# Redesigning a nanobody against polyhydroxyalkanoic acid synthase

The target is polyhydroxyalkanoic acid synthase from Pseudomonadota, possibly just one domain of it. Every structure and outcome here comes from computation, and none from an assay.

Target sequence: MSNFVIHREHGISKAQAFEITEDWIVSAEKDYKMHCDVVRSDEQIRVNFSRAGVTGTLTVDDKVFDMQAKLGFLFKSFLPLIEKTVNQNLDNALQAVKDR

Starting nanobody: DVQLQASGGGSVQAGGSLRLSCVASQNISSFLIIGWYRQVPGSQRERVALIVLGRIDYAGSVEGRFTISRDNAKNSIYLQMNNLKPEDSAVYYCRAISGSSYWGQGTQVTVSS

The predicted pose of the binder on its target:
Amino acid sequence: MSNFVIHREHGISKAQAFEITEDWIVSAEKDYKMHCDVVRSDEQIRVNFSRAGVTGTLTVDDKVFDMQAKLGFLFKSFLPLIEKTVNQNLDNALQAVKDR
Amino acid sequence: DVQLQASGGGSVQAGGSLRLSCVASQNISSFLIIGWYRQVPGSQRERVALIVLGRIDYAGSVEGRFTISRDNAKNSIYLQMNNLKPEDSAVYYCRAISGSSYWGQGTQVTVSS
């Protein structure tokens, strides 16, 4: 299994960060058929996500997006592209919130 | 088990265009990685264009000339190839990765001077 980690200080409100996180949960389940176990509290959202070849955890609070994922062997050579894509999607989501 | 069928290859003069299609036997929306490779005899298959979690990635030799797209309703991906060059001559394969890796049968593209 190949690991990748994203740790991003977001600079937006907690409510906005949670909104982005909820949108991502919907997309992960609908578009990528991931199973998501979600624990919500006033202070954070924690998502354990999984499907064949992918497992991981996303934790979002008032300051950071923190993701740790393990990818199966078939994804190893794609790790740089996957990491770049996830970072770009986060950049776009944060910029969209800031532009409102 | 997923079956992929590539089509649209053929012969064209340099500067011409072709459009490749790849049809999957199952819904393609859940594939994390899908796209096109090509192979000339005696070489390994090389990446041409991939969609990786929605991000499009092109090999440098085709960027600006080739466009990958997908149509989830038709379970299809496409490769529009413009301004074709003799060095683009190869067998083109589609590939999809979910829990396993699946390859289509190849389609021959031949570009003459």

Residues are numbered sequentially along each chain, not by an antibody scheme.

The nanobody starts against a largely helical face of the target. Its L32 and I33 (CDR1), L50 and V52 (CDR2) and I97 (CDR3) cover a hydrophobic patch formed by the target's Y32, F75, F78, L81 and I82. Around the edge, it hydrogen bonds to the target's R51, T85 and Q88. Each round makes replacements in the incumbent, the best design so far.

## Round 1: positions 32 and 53

The first variant combines L to V at position 32 with L to Q at position 53, and is predicted to bind far less strongly than the starting design.

The binder's L32 lies against the target's Y32, R51 and F75, and its L53 against the target's Y32 and T85. The variant has no reliable pose. Lost hydrophobic coverage is a plausible cause, but neither replacement can be singled out.

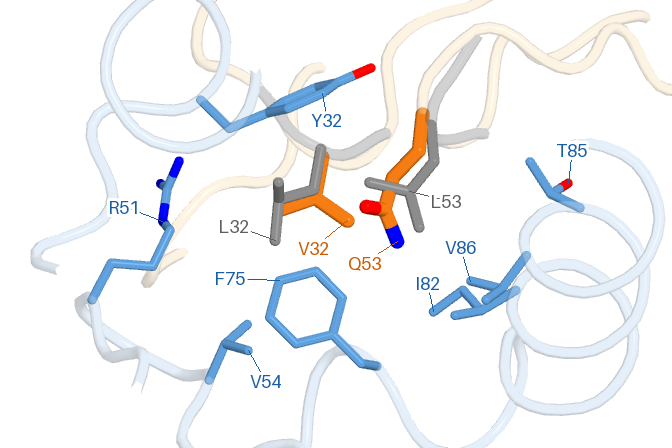
L to V at 32 and L to Q at 53, overlaid on the earlier pose near the target's Y32, R51, F75 and T85, with old side chains gray, new ones orange and target residues blue. Dashes in these pictures mark polar contacts in a single prediction; the discussion ignores those that don't recur across predictions.

## Round 2: position 54

If G to N at position 54 is tested, it should come out far ahead of the incumbent.

Glycine only grazes the target's Y32. Asparagine supplies an amide that hydrogen bonds to the target's N89, probably adding an anchor for CDR2. N54 is carried forward.

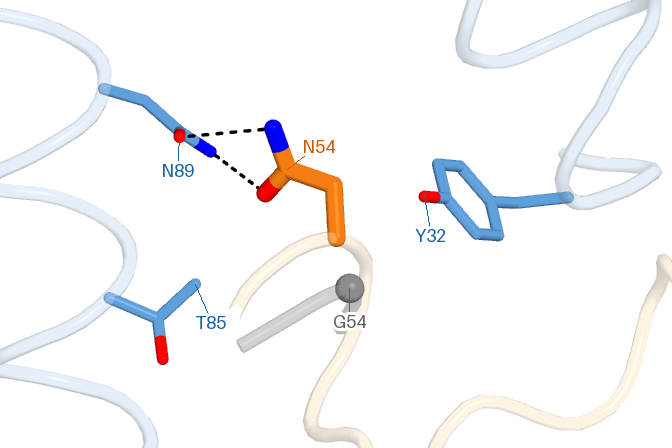
G to N at 54, with the target's Y32, T85 and N89.

## Round 3: position 99

With G to K at position 99, the nanobody is expected to bind less avidly than the incumbent.

Glycine brushes the target's R51, A52 and L74. Lysine rests on A52, but the binder's S98 loses its hydrogen bond to R51. A positive charge may be unwelcome near that arginine, or the loop may need glycine's flexibility.

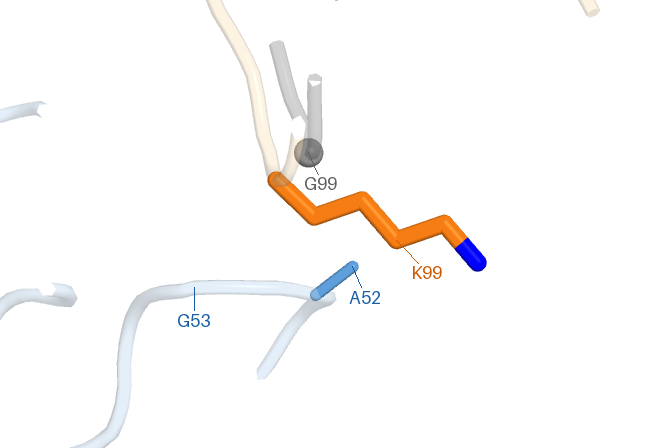
G to K at 99, with the target's A52 and G53.

## Round 4: position 32

The variant with L to S at position 32 engages the target far more weakly than the incumbent in the prediction.

Leucine's contacts with the target's Y32, R51 and F75 give way to an uncertain pose. This time the replacement stands alone, suggesting that a small polar side chain cannot fill this largely aromatic site.

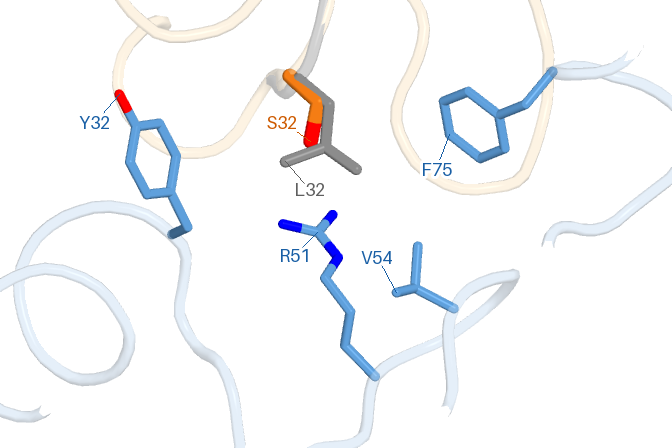
L to S at 32, overlaid on the earlier pose, with the target's Y32, R51, V54 and F75.

## Round 5: position 101

Assessed for target binding, S to D at position 101 is predicted to be stronger than the incumbent.

Serine hardly reaches the target's L74, whereas aspartate sits against it. Meanwhile the binder's R55 loses contact with the target's Q88. A carboxylate is no natural partner for leucine, so the contacts leave the gain largely unexplained. D101 is kept.

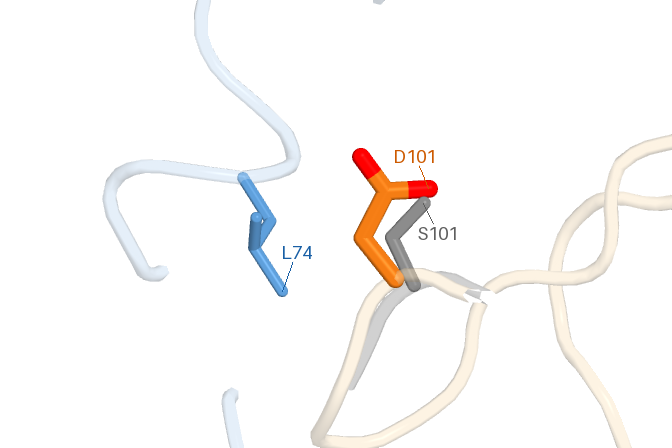
S to D at 101, with the target's L74.

## Round 6: position 55

A test of R to K at position 55 should place it behind the incumbent.

Arginine lies along the target's K84 and T85 and hydrogen bonds to T85, despite sharing K84's charge. Lysine retains only the packing against T85. Arginine's reach and broad hydrogen-bonding group seem to matter more than charge alone.

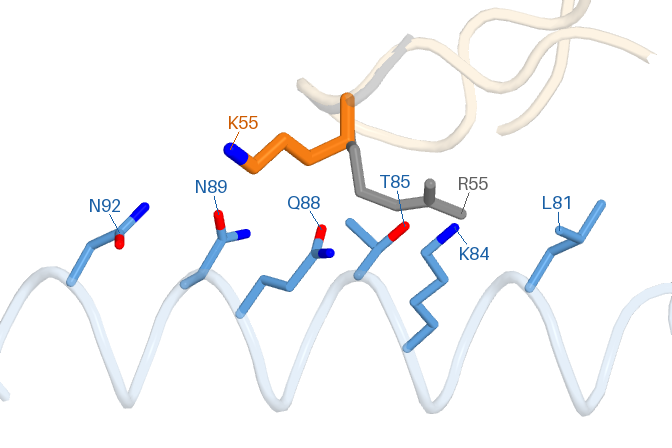
R to K at 55, with the target's K84, T85 and Q88.

## Round 7: positions 33 and 97

A mutant pairing I to V at position 33 with I to L at position 97 is expected to bind much less avidly than the incumbent.

Valine, one carbon shorter, keeps the target's F78 but loses F75. Leucine at 97 meets the target's L74, F75 and F78, as isoleucine does. The lost contact or the altered branching could be responsible, and this pair cannot separate them.

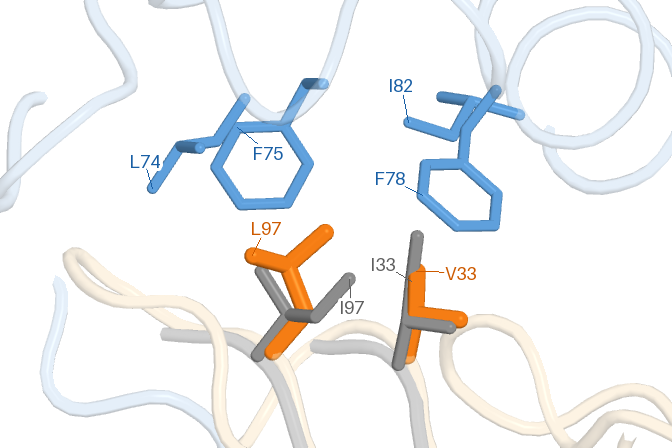
I to V at 33 and I to L at 97, with the target's L74, F75, F78 and I82.

## Round 8: position 55

The variant with R to H at position 55 is modelled as engaging the target less strongly than the incumbent.

Histidine stays against the target's T85, but trades the hydrogen bond there for one to Q88 and leaves K84. Removing the nearby like charges does not pay off, again suggesting that arginine's length and geometry suit this helix.

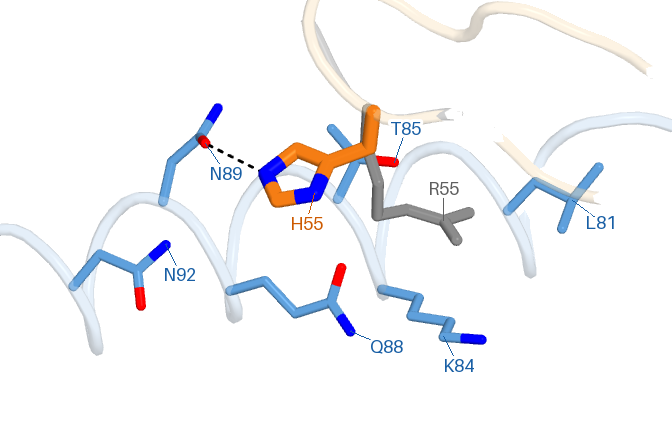
R to H at 55, with the target's K84, T85 and Q88.

## Round 9: position 101

For D to T at position 101, predicted binding is far weaker than the incumbent's.

Threonine only skims the target's L74. Elsewhere, the binder's S30 and R95 lose contact with the target's Y32 and F78 respectively, and the binder's S98 loses its hydrogen bond to the target's R51. These scattered losses suggest that aspartate helps seat CDR3.

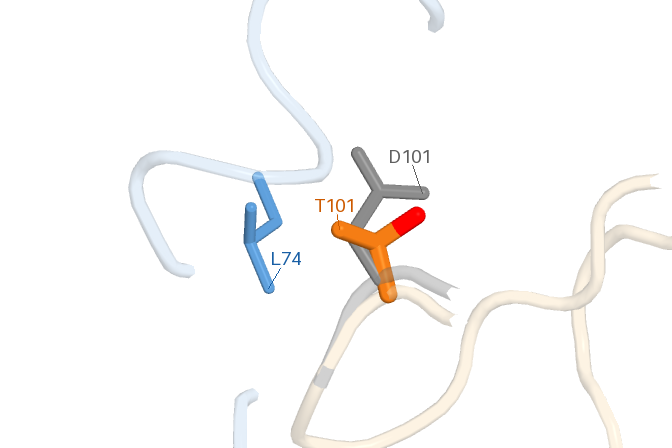
D to T at 101, with the target's L74.

## Round 10: positions 54 and 97

Tested together, N to I at position 54 and I to V at position 97 should fall far behind the incumbent.

Isoleucine cannot keep the hydrogen bond to the target's N89 and just grazes Y32. Valine holds the target's F75 and F78 but loses L74, and the binder's R55 leaves the target's K84. Either replacement could contribute.

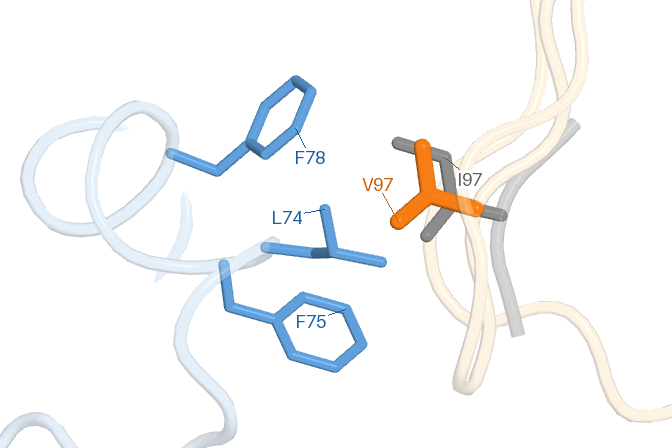
I to V at 97, with the target's L74, F75 and F78.

## Round 11: position 101

The mutant with D to Y at position 101 is predicted to bind far less avidly than the incumbent.

Tyrosine still lies against the target's L74, so that contact alone is not enough. The binder's R95 loses the target's F78, and the binder's R55 moves from the target's K84 to Q88. Aspartate's compact shape or charge may be what counts.

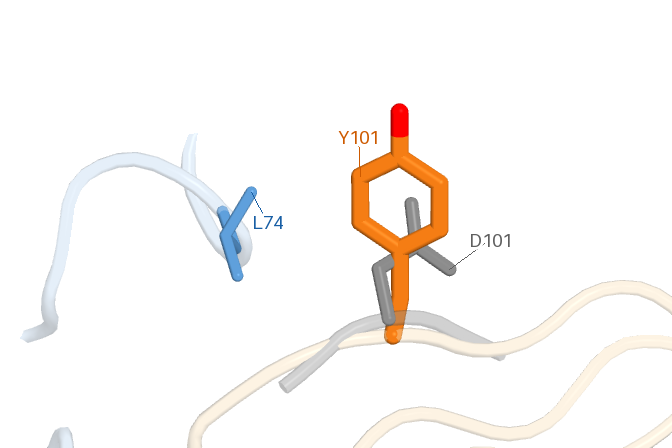
D to Y at 101, with the target's L74.

## Round 12: positions 57 and 98

The variant combining D to Y at position 57 with S to D at position 98 is computed to engage the target more strongly than the incumbent.

At 57, aspartate meets only the target's L81. Tyrosine spans L81 and K84 and hydrogen bonds to both the side chain and backbone of T85. At 98, a hydrogen bond to the target's R51 becomes a salt bridge.

The binder's framework residue R47 also gains hydrogen bonds to the target's S77 and contact with F78, while the binder's R55 leaves the target's K84. Both replacements look complementary to the site, though their shares are unknown. Both are carried forward.

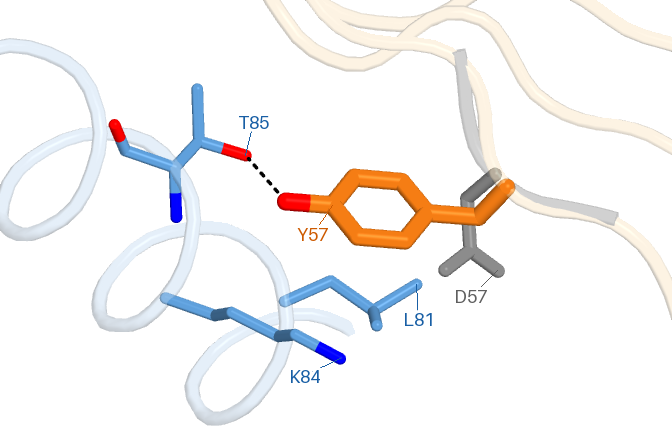
D to Y at 57, with the target's L81, K84 and T85.

## Round 13: position 97

With I to F at position 97, binding is predicted to be much weaker than the incumbent's.

Phenylalanine keeps the target's L74, F75 and F78. However, the binder's I33 loses F75 and its R47 loses the bonds to the target's S77, although its Y57 gains one to the target's Q88. The bulky ring probably disturbs a closely fitted patch.

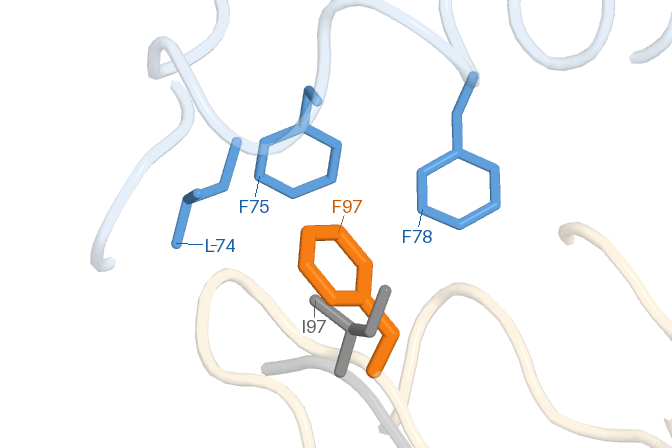
I to F at 97, with the target's L74, F75 and F78.

## Round 14: position 32

If L to I at position 32 is tested, it should come out about level with the incumbent.

Isoleucine keeps the target's R51 and F75 but gives up Y32. Set beside serine, this suggests that hydrophobic bulk matters more here than exact shape. The incumbent keeps L32.

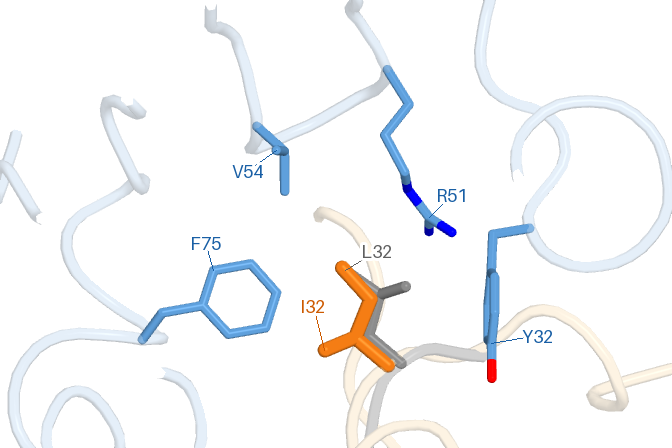
L to I at 32, with the target's Y32, R51, V54 and F75.

## Round 15: positions 33 and 53

A mutant with I to V at position 33 and L to H at position 53 is expected to bind far less avidly than the incumbent.

The pose shifts. Valine has no consistent contact in place of the target's F75 and F78, and histidine leaves the target's Y32 and T85 to brush D23. The binder's L32 loses the target's R51, and its R47 loses a bond to the target's S77. Weakened hydrophobic anchoring may explain the move, but neither replacement is isolated.

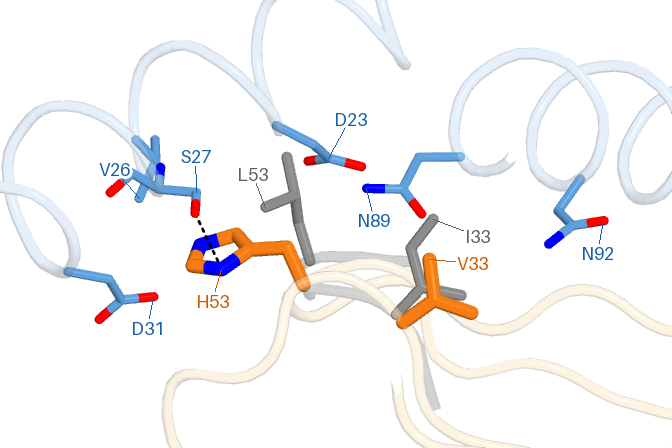
L to H at 53 and I to V at 33, with the old binder overlaid on the new pose, near the target's D23, V26, S27 and D31.

## Round 16: position 57

In the prediction, Y to P at position 57 engages the target far more weakly than the incumbent.

Proline keeps the target's L81 but loses K84 and the hydrogen bonds to T85. The binder's R47 also loses a bond to the target's S77. Proline lacks tyrosine's reach and hydroxyl, and may strain the backbone too.

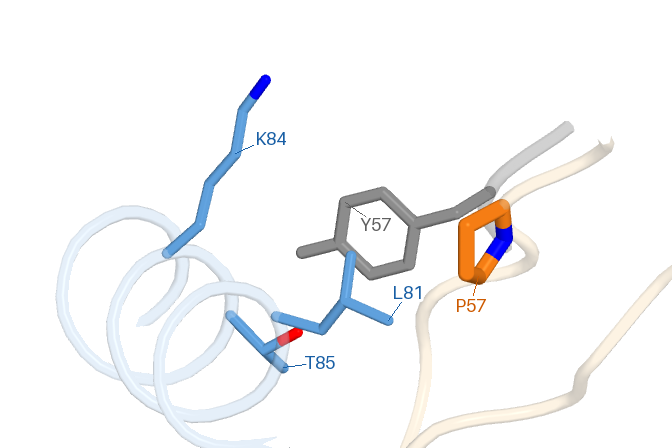
Y to P at 57, with the target's L81, K84 and T85.

## Round 17: positions 57 and 98

Assessed together, Y to N at position 57 and D to T at position 98 give much weaker predicted binding than the incumbent.

Asparagine reaches only the target's L81, and threonine exchanges the salt bridge with the target's R51 for a backbone hydrogen bond. The binder's R47 loses the target's S77 and F78. The contacts gained in round 12 thus disappear, with neither replacement separately accountable.

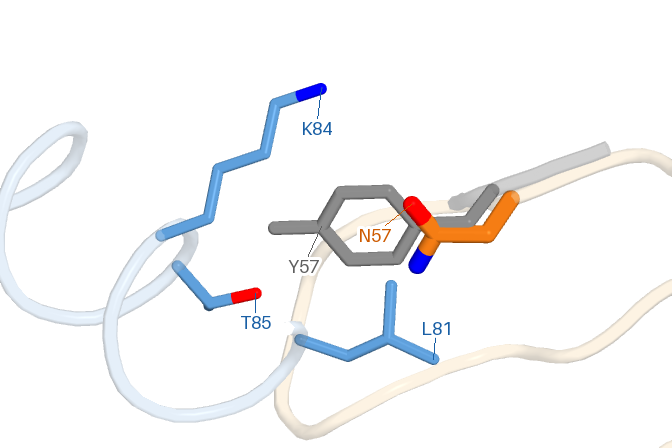
Y to N at 57, with the target's L81, K84 and T85.

## The resulting design

The best design comes from round 12 and carries N54, Y57, D98 and D101. It has a confidently modelled interface and is predicted to bind far better than the start.

Final sequence: DVQLQASGGGSVQAGGSLRLSCVASQNISSFLIIGWYRQVPGSQRERVALIVLNRIYYAGSVEGRFTISRDNAKNSIYLQMNNLKPEDSAVYYCRAIDGSDYWGQGTQVTVSS

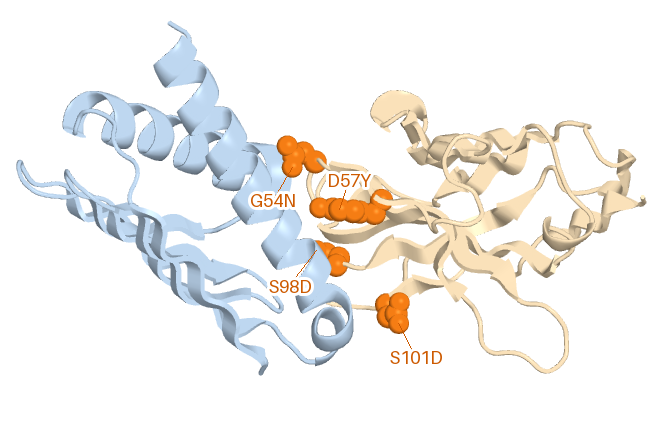
The final complex, with the target pale blue, the binder pale orange and side chains that differ from the start as orange spheres.

## What the target wants

The predictions favor closely fitted aliphatic side chains over the target's Y32, L74, F75 and F78: leucine or isoleucine at binder position 32 and isoleucine at 97. I33 and L53 also look worth keeping, though they are only replaced in pairs.

Around that core, they favor long or hydrogen-bonding side chains along the target's helix: binder N54 for its N89, R55 for its T85, and Y57 for its L81, K84 and T85. In CDR3 they favor aspartate at 101 and, on paired evidence, at 98 opposite the target's R51.

They disfavor a small polar residue at 32, an aromatic ring at 97, lysine at 99, lysine or histidine at 55, proline at 57, and threonine or tyrosine at 101.